# An antibody interface on a DUF7793 domain

The site considered here, on a DUF7793 domain-containing protein from Bacteroidota, poses a problem of mixed chemistry. A strand offers backbone hydrogen bonds and a tryptophan, a neighbouring helix offers small nonpolar patches, and charges of both signs lie among them. A binder has to cover these groups while giving each charge it buries a partner. All structures and outcomes below come from a structure prediction model, and no binding has been measured experimentally.

Target: MDHKMWYDTDNDILCLEFTRDYLLEDVDPVINRSIELLEGKPYRQMMIFISKTAKVENRETREKTSQAFVTANIQDVAFVGGSAANRMIAKVMLKTGAVKTQGDFFKSKENGIQWLKSKR

Starting antibody Fv: VH: EVQLVQSGAEVKKPGESLKISCKGSGYTFTNLEIGWVRQMPGKGLEWMGVIDPINSNTRYSPSFQGQVTISADKSISTAYLQWSSLKASDTAMYYCARAMLVKKRGIEGYEIAVWGKGTTVTVSS VL: QSVLTQPPSASGTPGQRVTISCSGSSSNIGSFDVYWYQQLPGTAPKLFIYRNKHRPSGVPDRFSGSKSGTSASLAISGLRSEDEADYYCAATDSSSSADVFGTGTKVTVL

This is the structural model for those sequences.
Amino acid sequence: MDHKMWYDTDNDILCLEFTRDYLLEDVDPVINRSIELLEGKPYRQMMIFISKTAKVENRETREKTSQAFVTANIQDVAFVGGSAANRMIAKVMLKTGAVKTQGDFFKSKENGIQWLKSKR
Amino acid sequence: EVQLVQSGAEVKKPGESLKISCKGSGYTFTNLEIGWVRQMPGKGLEWMGVIDPINSNTRYSPSFQGQVTISADKSISTAYLQWSSLKASDTAMYYCARAMLVKKRGIEGYEIAVWGKGTTVTVSS
Amino acid sequence: QSVLTQPPSASGTPGQRVTISCSGSSSNIGSFDVYWYQQLPGTAPKLFIYRNKHRPSGVPDRFSGSKSGTSASLAISGLRSEDEADYYCAATDSSSSADVFGTGTKVTVL
């Protein structure tokens, strides 16, 4: 797993940047690192940066990711960037997750941050 | 329960090589980065560098770039600090620490919460 | 050489308040968060304050951190004999693109 993860201390948001396509094999390492990085943090919020060319591998990967957000108790996810097709796929992925993780798609980091802060 | 177990004290001569270890337990080793910190006798703490054990990406403090090698073997949950040729000035306590990558104002930094107990390295003729 | 300067020592009697300063610049304390570590004699450092003012679980509330401009401060209220240790501040320094520690302060309980 070579995707970049960090904690944004300006905004108190866990960040993930796809460095390539998001594969099934990435789901467990990403979620396990998310649990560690969110421990003791004031909010359970994530922002995911998607390049215009990065794709989520398949339906199984999307389903496992939706379950992983629930497992990690991630309440809000902002997706930033990507193509219009990738944004639509991400919206469907969040709706098929049965439970409380809220998500939306934004063209800009700033709008994603404002949306996440509005959920606090 | 989260621990970083460091290898034992070392007594070496100038010019010898050395590799000291830091084994993580009580957490999934690949979830966080491992940093190394030097403390020379009677002196303060100095950042040396960090490694992300899942992909082996490293970052060195400028003072230590080219002076040491940081590596990891994720299959045994272990990070390493290595010298090809020790100097007397390498005499110090060396700590490993579990480090979390943070960003502020677009600049990367690390938070350290868990430290190993240290490895004393003595280099003398 | 350290870009974060601390007094080399501070002292107090049990029950007193002791304050440790950490002086930096706009490239470090002025722009980034400050961390404080306690190092008891013969032991590894332990995180006592993160992001300027927050205490990890298990750190007594008599320890407090603050910053103003390019300086930070660690205060120990109700000083106890077990507080006798070295204390280090730390921050990211953008001018060197590295994390840095302060010069350290030895606190003595008289």

Residues are numbered sequentially along each chain, without an antibody numbering scheme, and binder residues are labelled heavy or light. In the starting model, CDR-H3 runs along target Trp6 to Asp10, CDR-H1 and CDR-H2 meet the helix bearing target Arg33 and Glu36, and the light chain reaches target Thr9 and Asp12. Each variant is made from the running best and compared with it.

## The helix face and CDR-H3

Heavy M100D replaces a methionine that rests against target Leu37 and Lys41. The variant ranks far lower, and the model cannot place it with confidence. An aspartate here would face a leucine, with target Glu36 and Glu39 nearby, so burial and charge repulsion probably outweigh any attraction to the lysine.

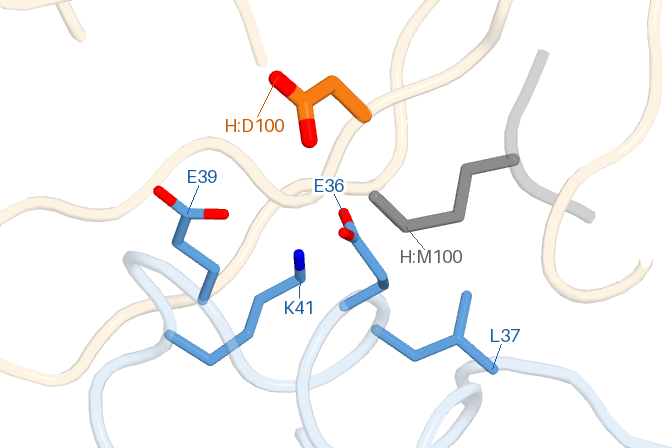
Heavy M100D laid onto the earlier pose near target Glu36, Leu37, Glu39 and Lys41, with the old side chain gray, the new one orange and the target blue. Here and below, any dashes link polar atoms that lie close in one sampled model; the text counts only contacts that most of the models share.

Heavy Y27Q alters a CDR-H1 tyrosine that only grazes target Glu36. The result is a predicted gain, and this variant becomes the running best. The glutamine makes no lasting contact with the target, and heavy Asn31 stops packing against target Arg33 while keeping its backbone hydrogen bond. These contacts do not explain the improvement.

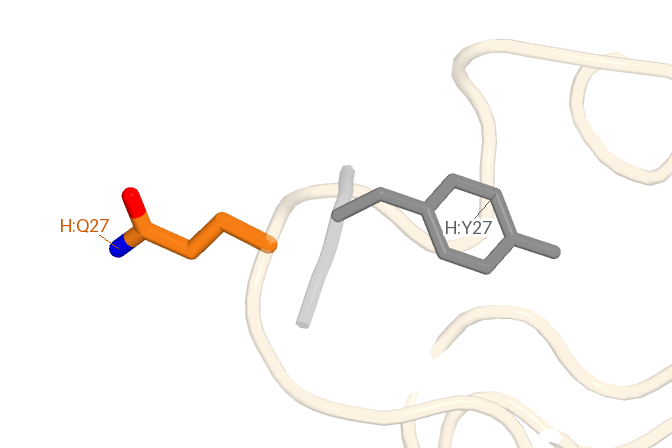
Heavy Y27Q, with the old binder laid onto the new pose and no target residue close enough to draw.

Heavy L32Q/K103V changes both loops. Heavy Leu32 lies against target Glu36, while heavy Lys103 covers target Trp6, sits near the like charge of target Lys4, and pairs its backbone with target Tyr7 and Thr9. A large predicted loss follows, with no reliable pose. A short, branched valine may cover the tryptophan poorly, but either mutation could be responsible.

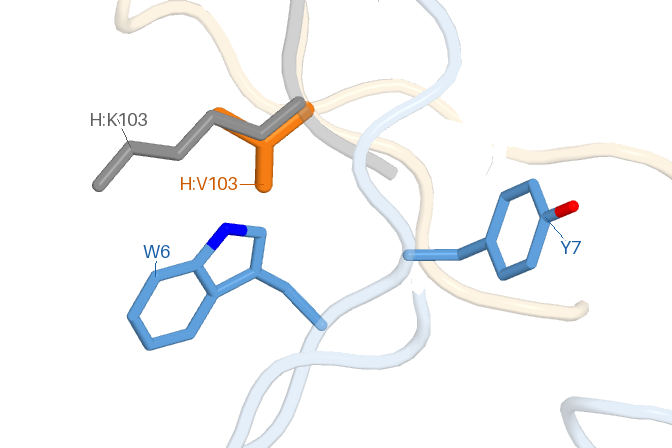
Heavy K103V beside target Trp6 and Tyr7.

## Around target Thr9

Heavy V102I adds a carbon to a side chain in contact with target Thr9. The ranking is essentially unchanged, so valine stays. Isoleucine keeps the contact, and light Arg51 gains a hydrogen bond to the backbone of target Thr9. The position appears to accept either branched residue.

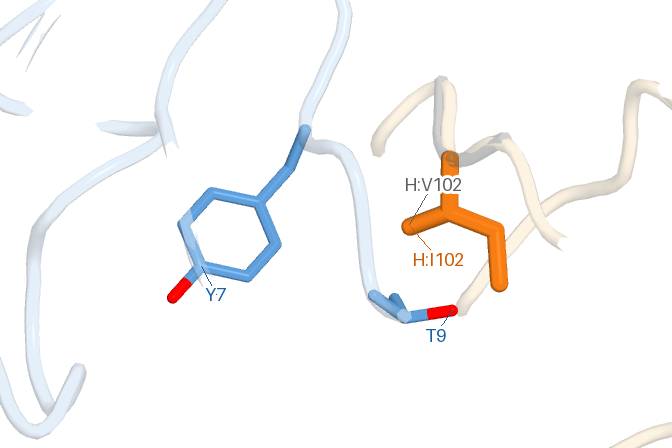
Heavy V102I near target Tyr7 and Thr9.

Light D33S shortens and neutralizes an aspartate that hydrogen-bonds to target Thr9. This variant falls far below the running best. Serine has no persistent target contact, and the salt bridge from heavy Lys104 to target Asp10 also disappears. The carboxylate may both accept the hydrogen bond and help position the basic CDR-H3 loop.

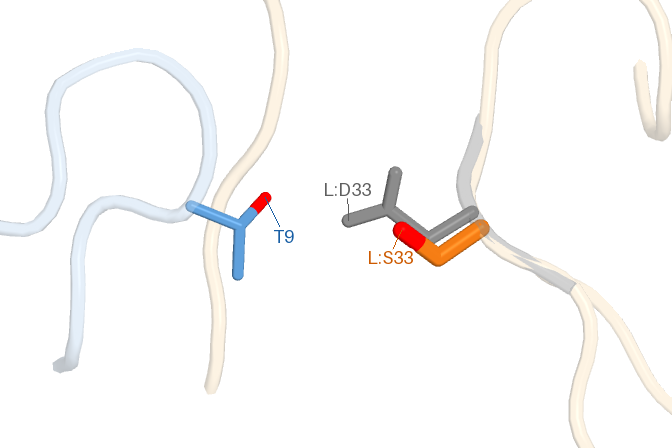
Light D33S next to target Thr9.

## Along CDR-H3 and into CDR-H2

Heavy E111G removes a glutamate that makes only glancing contact with target Lys41. The predicted loss is large, and no dependable pose emerges. So faint a contact hardly accounts for this. The glutamate may support the loop's conformation or supply a useful negative charge near the lysine.

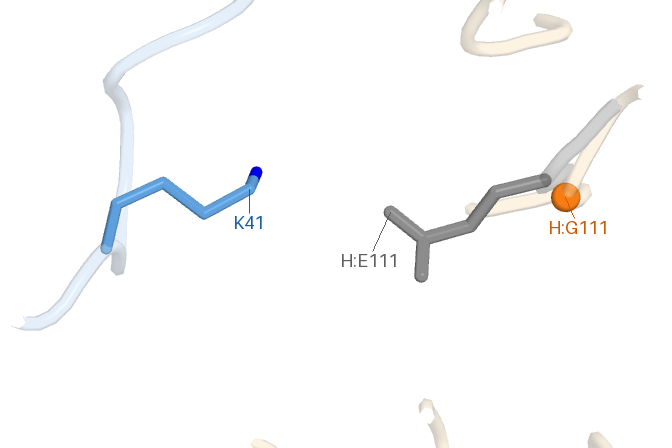
Heavy E111G near target Lys41.

Heavy K103Y puts an aromatic ring in place of the lysine that covers target Trp6 and pairs with the strand. It ranks far lower, and its placement is uncertain. Although the mutation removes a like charge near target Lys4, a rigid ring probably cannot lie along the tryptophan as a flexible chain does without disturbing the backbone pairing.

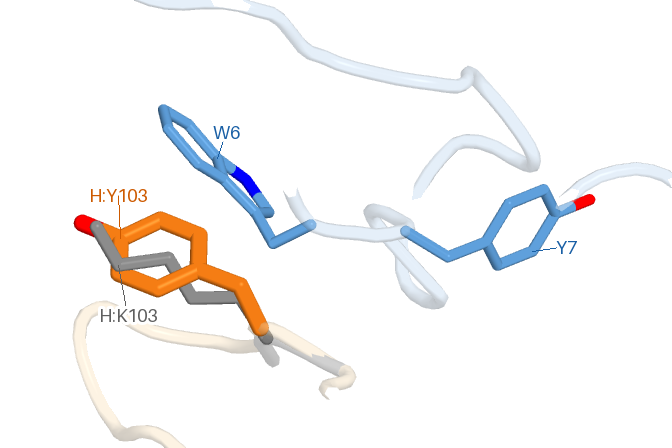
Heavy K103Y laid onto the earlier pose beside target Trp6 and Tyr7.

Heavy N31Y/I54L/N55R/K104S spans all the heavy-chain loops. Heavy Asn31 contacts target Asn32, Arg33 and Glu36, heavy Ile54 meets target Met1, heavy Asn55 brushes target Met1 and Asp2, and heavy Lys104 forms a salt bridge with target Asp10. Together the mutations bring a large predicted loss, and the model settles on no convincing complex. Crowding at the helix and removal of the salt bridge are plausible causes, though neither is isolated.

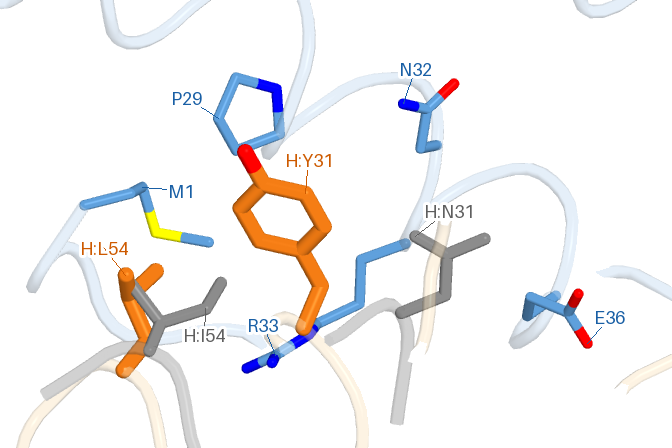
Heavy N31Y/I54L laid onto the earlier pose, with target Met1, Pro29, Asn32, Arg33 and Glu36.

Heavy N55S/K103R changes the asparagine at the fringe of target Met1 and Asp2, along with the lysine over target Trp6. The variant ranks about level and is not carried forward. Serine remains peripheral, while arginine reproduces the lysine's packing and backbone hydrogen bonds, still close to target Lys4. This suggests that a long, flexible, basic side chain suits heavy position 103 despite the neighbouring positive charge.

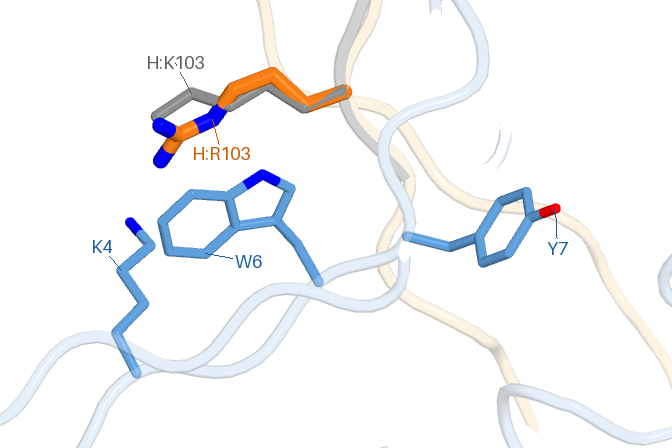
Heavy K103R with target Lys4, Trp6 and Tyr7.

Heavy V102I/K103I/K104R/R105N rewrites the stretch that follows the target from Trp6 to Asp10, including the salt bridge of heavy Lys104 and the backbone hydrogen bond of heavy Arg105, both to target Asp10. The variant ranks far lower and is modelled in a different pose. Heavy Ile102 now meets target Asp104 and Phe106, and heavy Ile103 lies against target Lys91 and pairs with the backbone of target Phe105. Heavy Arg104 forms a salt bridge with target Asp104, and heavy Asn105 skims target Leu94 and Lys95. The loop seems to have lost its match to the original strand, and since V102I alone is neutral, the other mutations are the likelier cause.

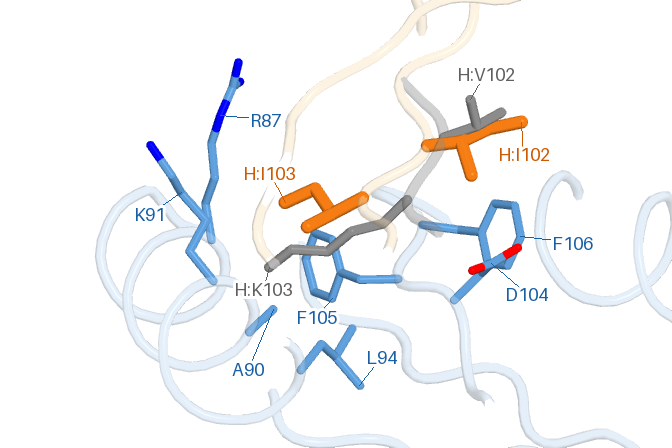
Heavy V102I/K103I, with the old binder laid onto the new pose near target Lys91, Asp104, Phe105 and Phe106.

## Charged positions on both chains

Light R51K exchanges the arginine that forms a salt bridge with target Asp12 for another cation. The outcome is a predicted loss, though a more moderate one. Lysine keeps the salt bridge, so the contacts offer no direct explanation. Arginine's longer reach and broad, planar head may engage the carboxylate better.

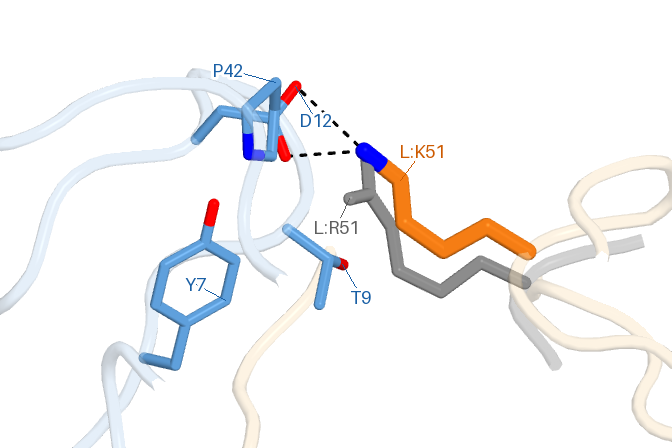
Light R51K among target Tyr7, Thr9, Asp12 and Pro42.

Heavy L32F/D52Y/I54P is combined with light D33K. The original residues contact target Glu36, Arg33, Met1 and Thr9 respectively, heavy Asp52 through a salt bridge. The combination ranks far lower and yields no trustworthy pose. It removes that salt bridge, adds bulk at the helix and reverses a light-chain charge, any of which could be costly.

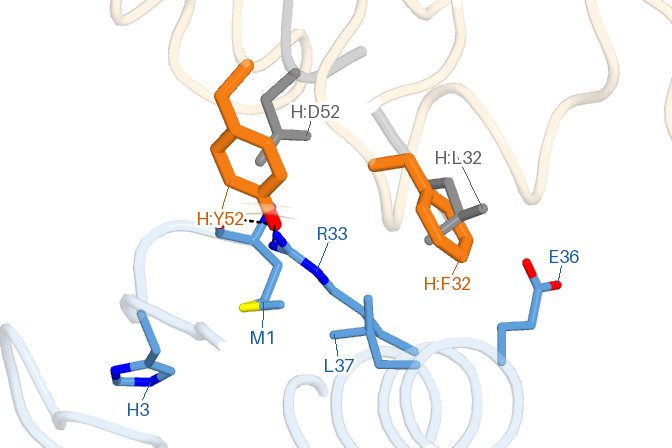
Heavy L32F/D52Y near target Met1, Arg33, Glu36 and Leu37.

Light D33I offers target Thr9 a nonpolar neighbour in place of its hydrogen-bonding aspartate. The model predicts a large loss. Isoleucine does make contact with the threonine, but cannot accept a hydrogen bond through its side chain. As serine also fares badly, the position probably needs the carboxylate itself.

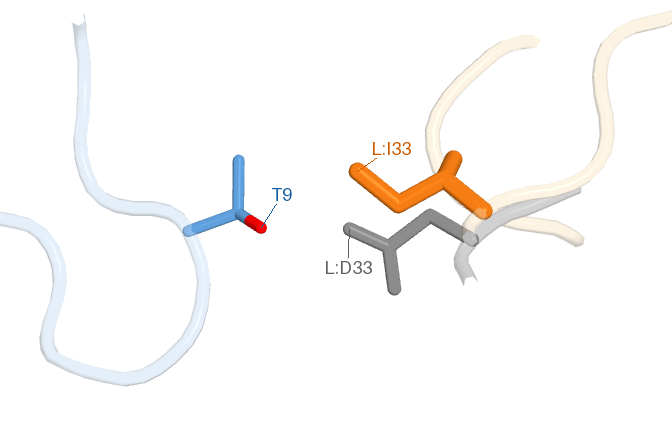
Light D33I beside target Thr9.

Heavy E111H substitutes an imidazole for the glutamate at the edge of target Lys41. It falls well short of the running best, a large loss with no secure placement. Because both histidine and glycine are disfavoured, flexibility alone is an unlikely explanation, and the missing negative charge is a plausible common cause.

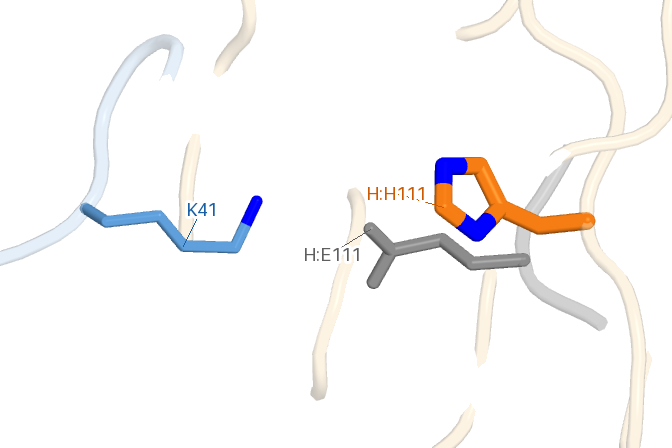
Heavy E111H near target Lys41.

## Nonpolar contacts and their surroundings

Heavy I54L/M100A reshapes the residue against target Met1 and trims the one against target Leu37. This variant ranks higher and becomes the running best. Leucine reaches target Pro29 as well as Met1, while alanine retains only a faint contact with target Leu37. The wider nonpolar contact may help, but the mutations are not tested separately. The tolerance of alanine suggests that the earlier aspartate suffered from its charge more than from its shortness.

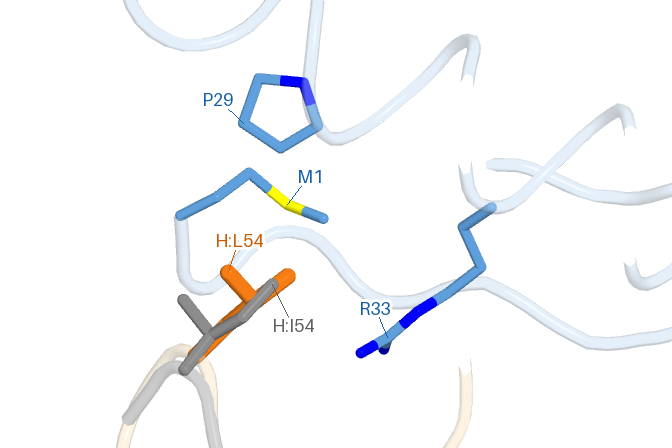
Heavy I54L with target Met1, Pro29 and Arg33.

Heavy V102I/I112M is joined by light F32Q/H54K. Of the residues replaced, only heavy Val102 holds a steady contact, with target Thr9. A predicted gain makes this the new running best. Heavy Ile102 keeps that contact, light Arg51 again hydrogen-bonds to the threonine's backbone, and the other new side chains make no regular target contact. V102I produced the same bond earlier without a gain, so the contacts leave this result unexplained. An indirect effect on the loops is possible.

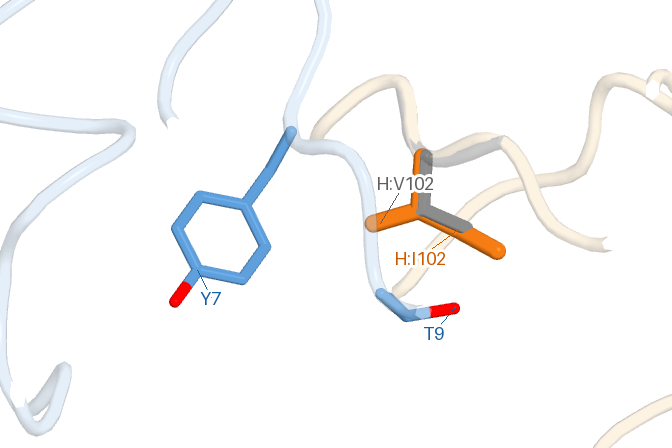
Heavy V102I beside target Tyr7 and Thr9.

Heavy L32A/L101Y/K104F comes with light D33L. Heavy Leu32 now lies against target Glu36 and Leu37, heavy Leu101 covers target Trp6 and pairs with the backbone of target Tyr7, heavy Lys104 bridges to target Asp10, and light Asp33 only just reaches target Thr9. The predicted loss is large, and the pose is unresolved. Losing the light-chain carboxylate may suffice, but the altered packing and missing salt bridge could also contribute.

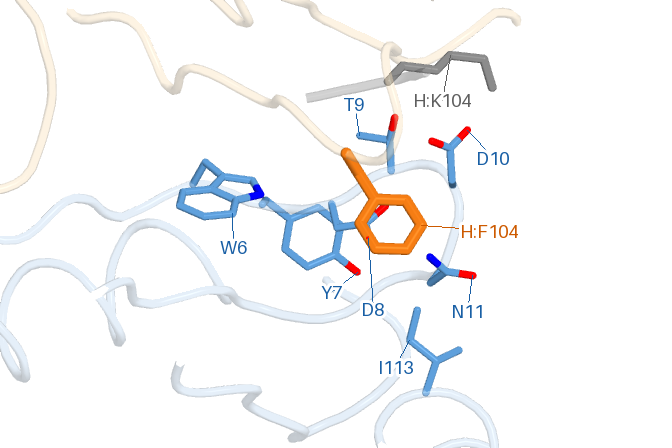
Heavy K104F laid onto the earlier pose, with target Trp6 through Asn11 and Ile113.

## The interface as a whole

The best design overall carries heavy Y27Q/I54L/M100A/V102I/I112M and light F32Q/H54K. It ranks far above the start, and its interface is predicted with confidence.

Final design: VH: EVQLVQSGAEVKKPGESLKISCKGSGQTFTNLEIGWVRQMPGKGLEWMGVIDPLNSNTRYSPSFQGQVTISADKSISTAYLQWSSLKASDTAMYYCARAALIKKRGIEGYEMAVWGKGTTVTVSS VL: QSVLTQPPSASGTPGQRVTISCSGSSSNIGSQDVYWYQQLPGTAPKLFIYRNKKRPSGVPDRFSGSKSGTSASLAISGLRSEDEADYYCAATDSSSSADVFGTGTKVTVL

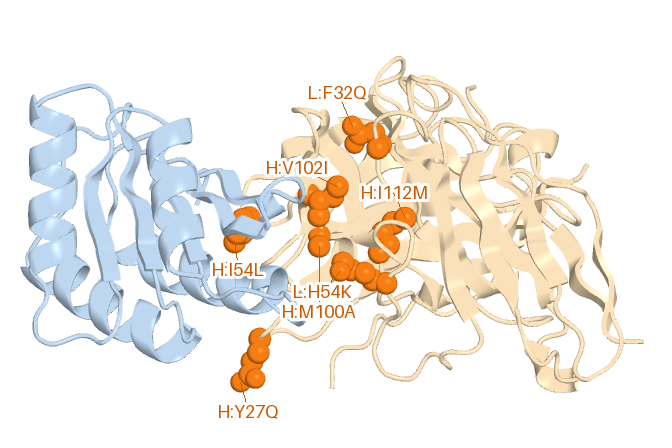
The final complex, with the target pale blue, the binder pale orange and the side chains that differ from the start as orange spheres.

The predictions favour a CDR-H3 whose backbone pairs with target Tyr7 and Thr9. Heavy Leu101 and a long basic residue at heavy 103 cover target Trp6, while valine or isoleucine serves at heavy 102. Near the helix, the best model has leucines at heavy 32 and 54, backbone hydrogen bonds from heavy Thr30 and Asn31 to target Arg33, and room for alanine at heavy 100.

Complementary charges surround this core. Heavy Asp52, Arg98, Lys104 and Glu108 pair with target Arg33, Glu36, Asp10 and Lys4 respectively, although none is tested alone. At light 51, arginine is preferred to lysine opposite target Asp12. Light Asp33 and heavy Glu111 are worth keeping despite their slight direct contacts.

The changes to avoid, on these predictions, are removal of either of those two acids, an aspartate at heavy 100, and an aromatic or possibly a branched residue at heavy 103. The predicted gains come from variants that keep the strand pairing and salt bridges while changing nonpolar packing or residues at the margins.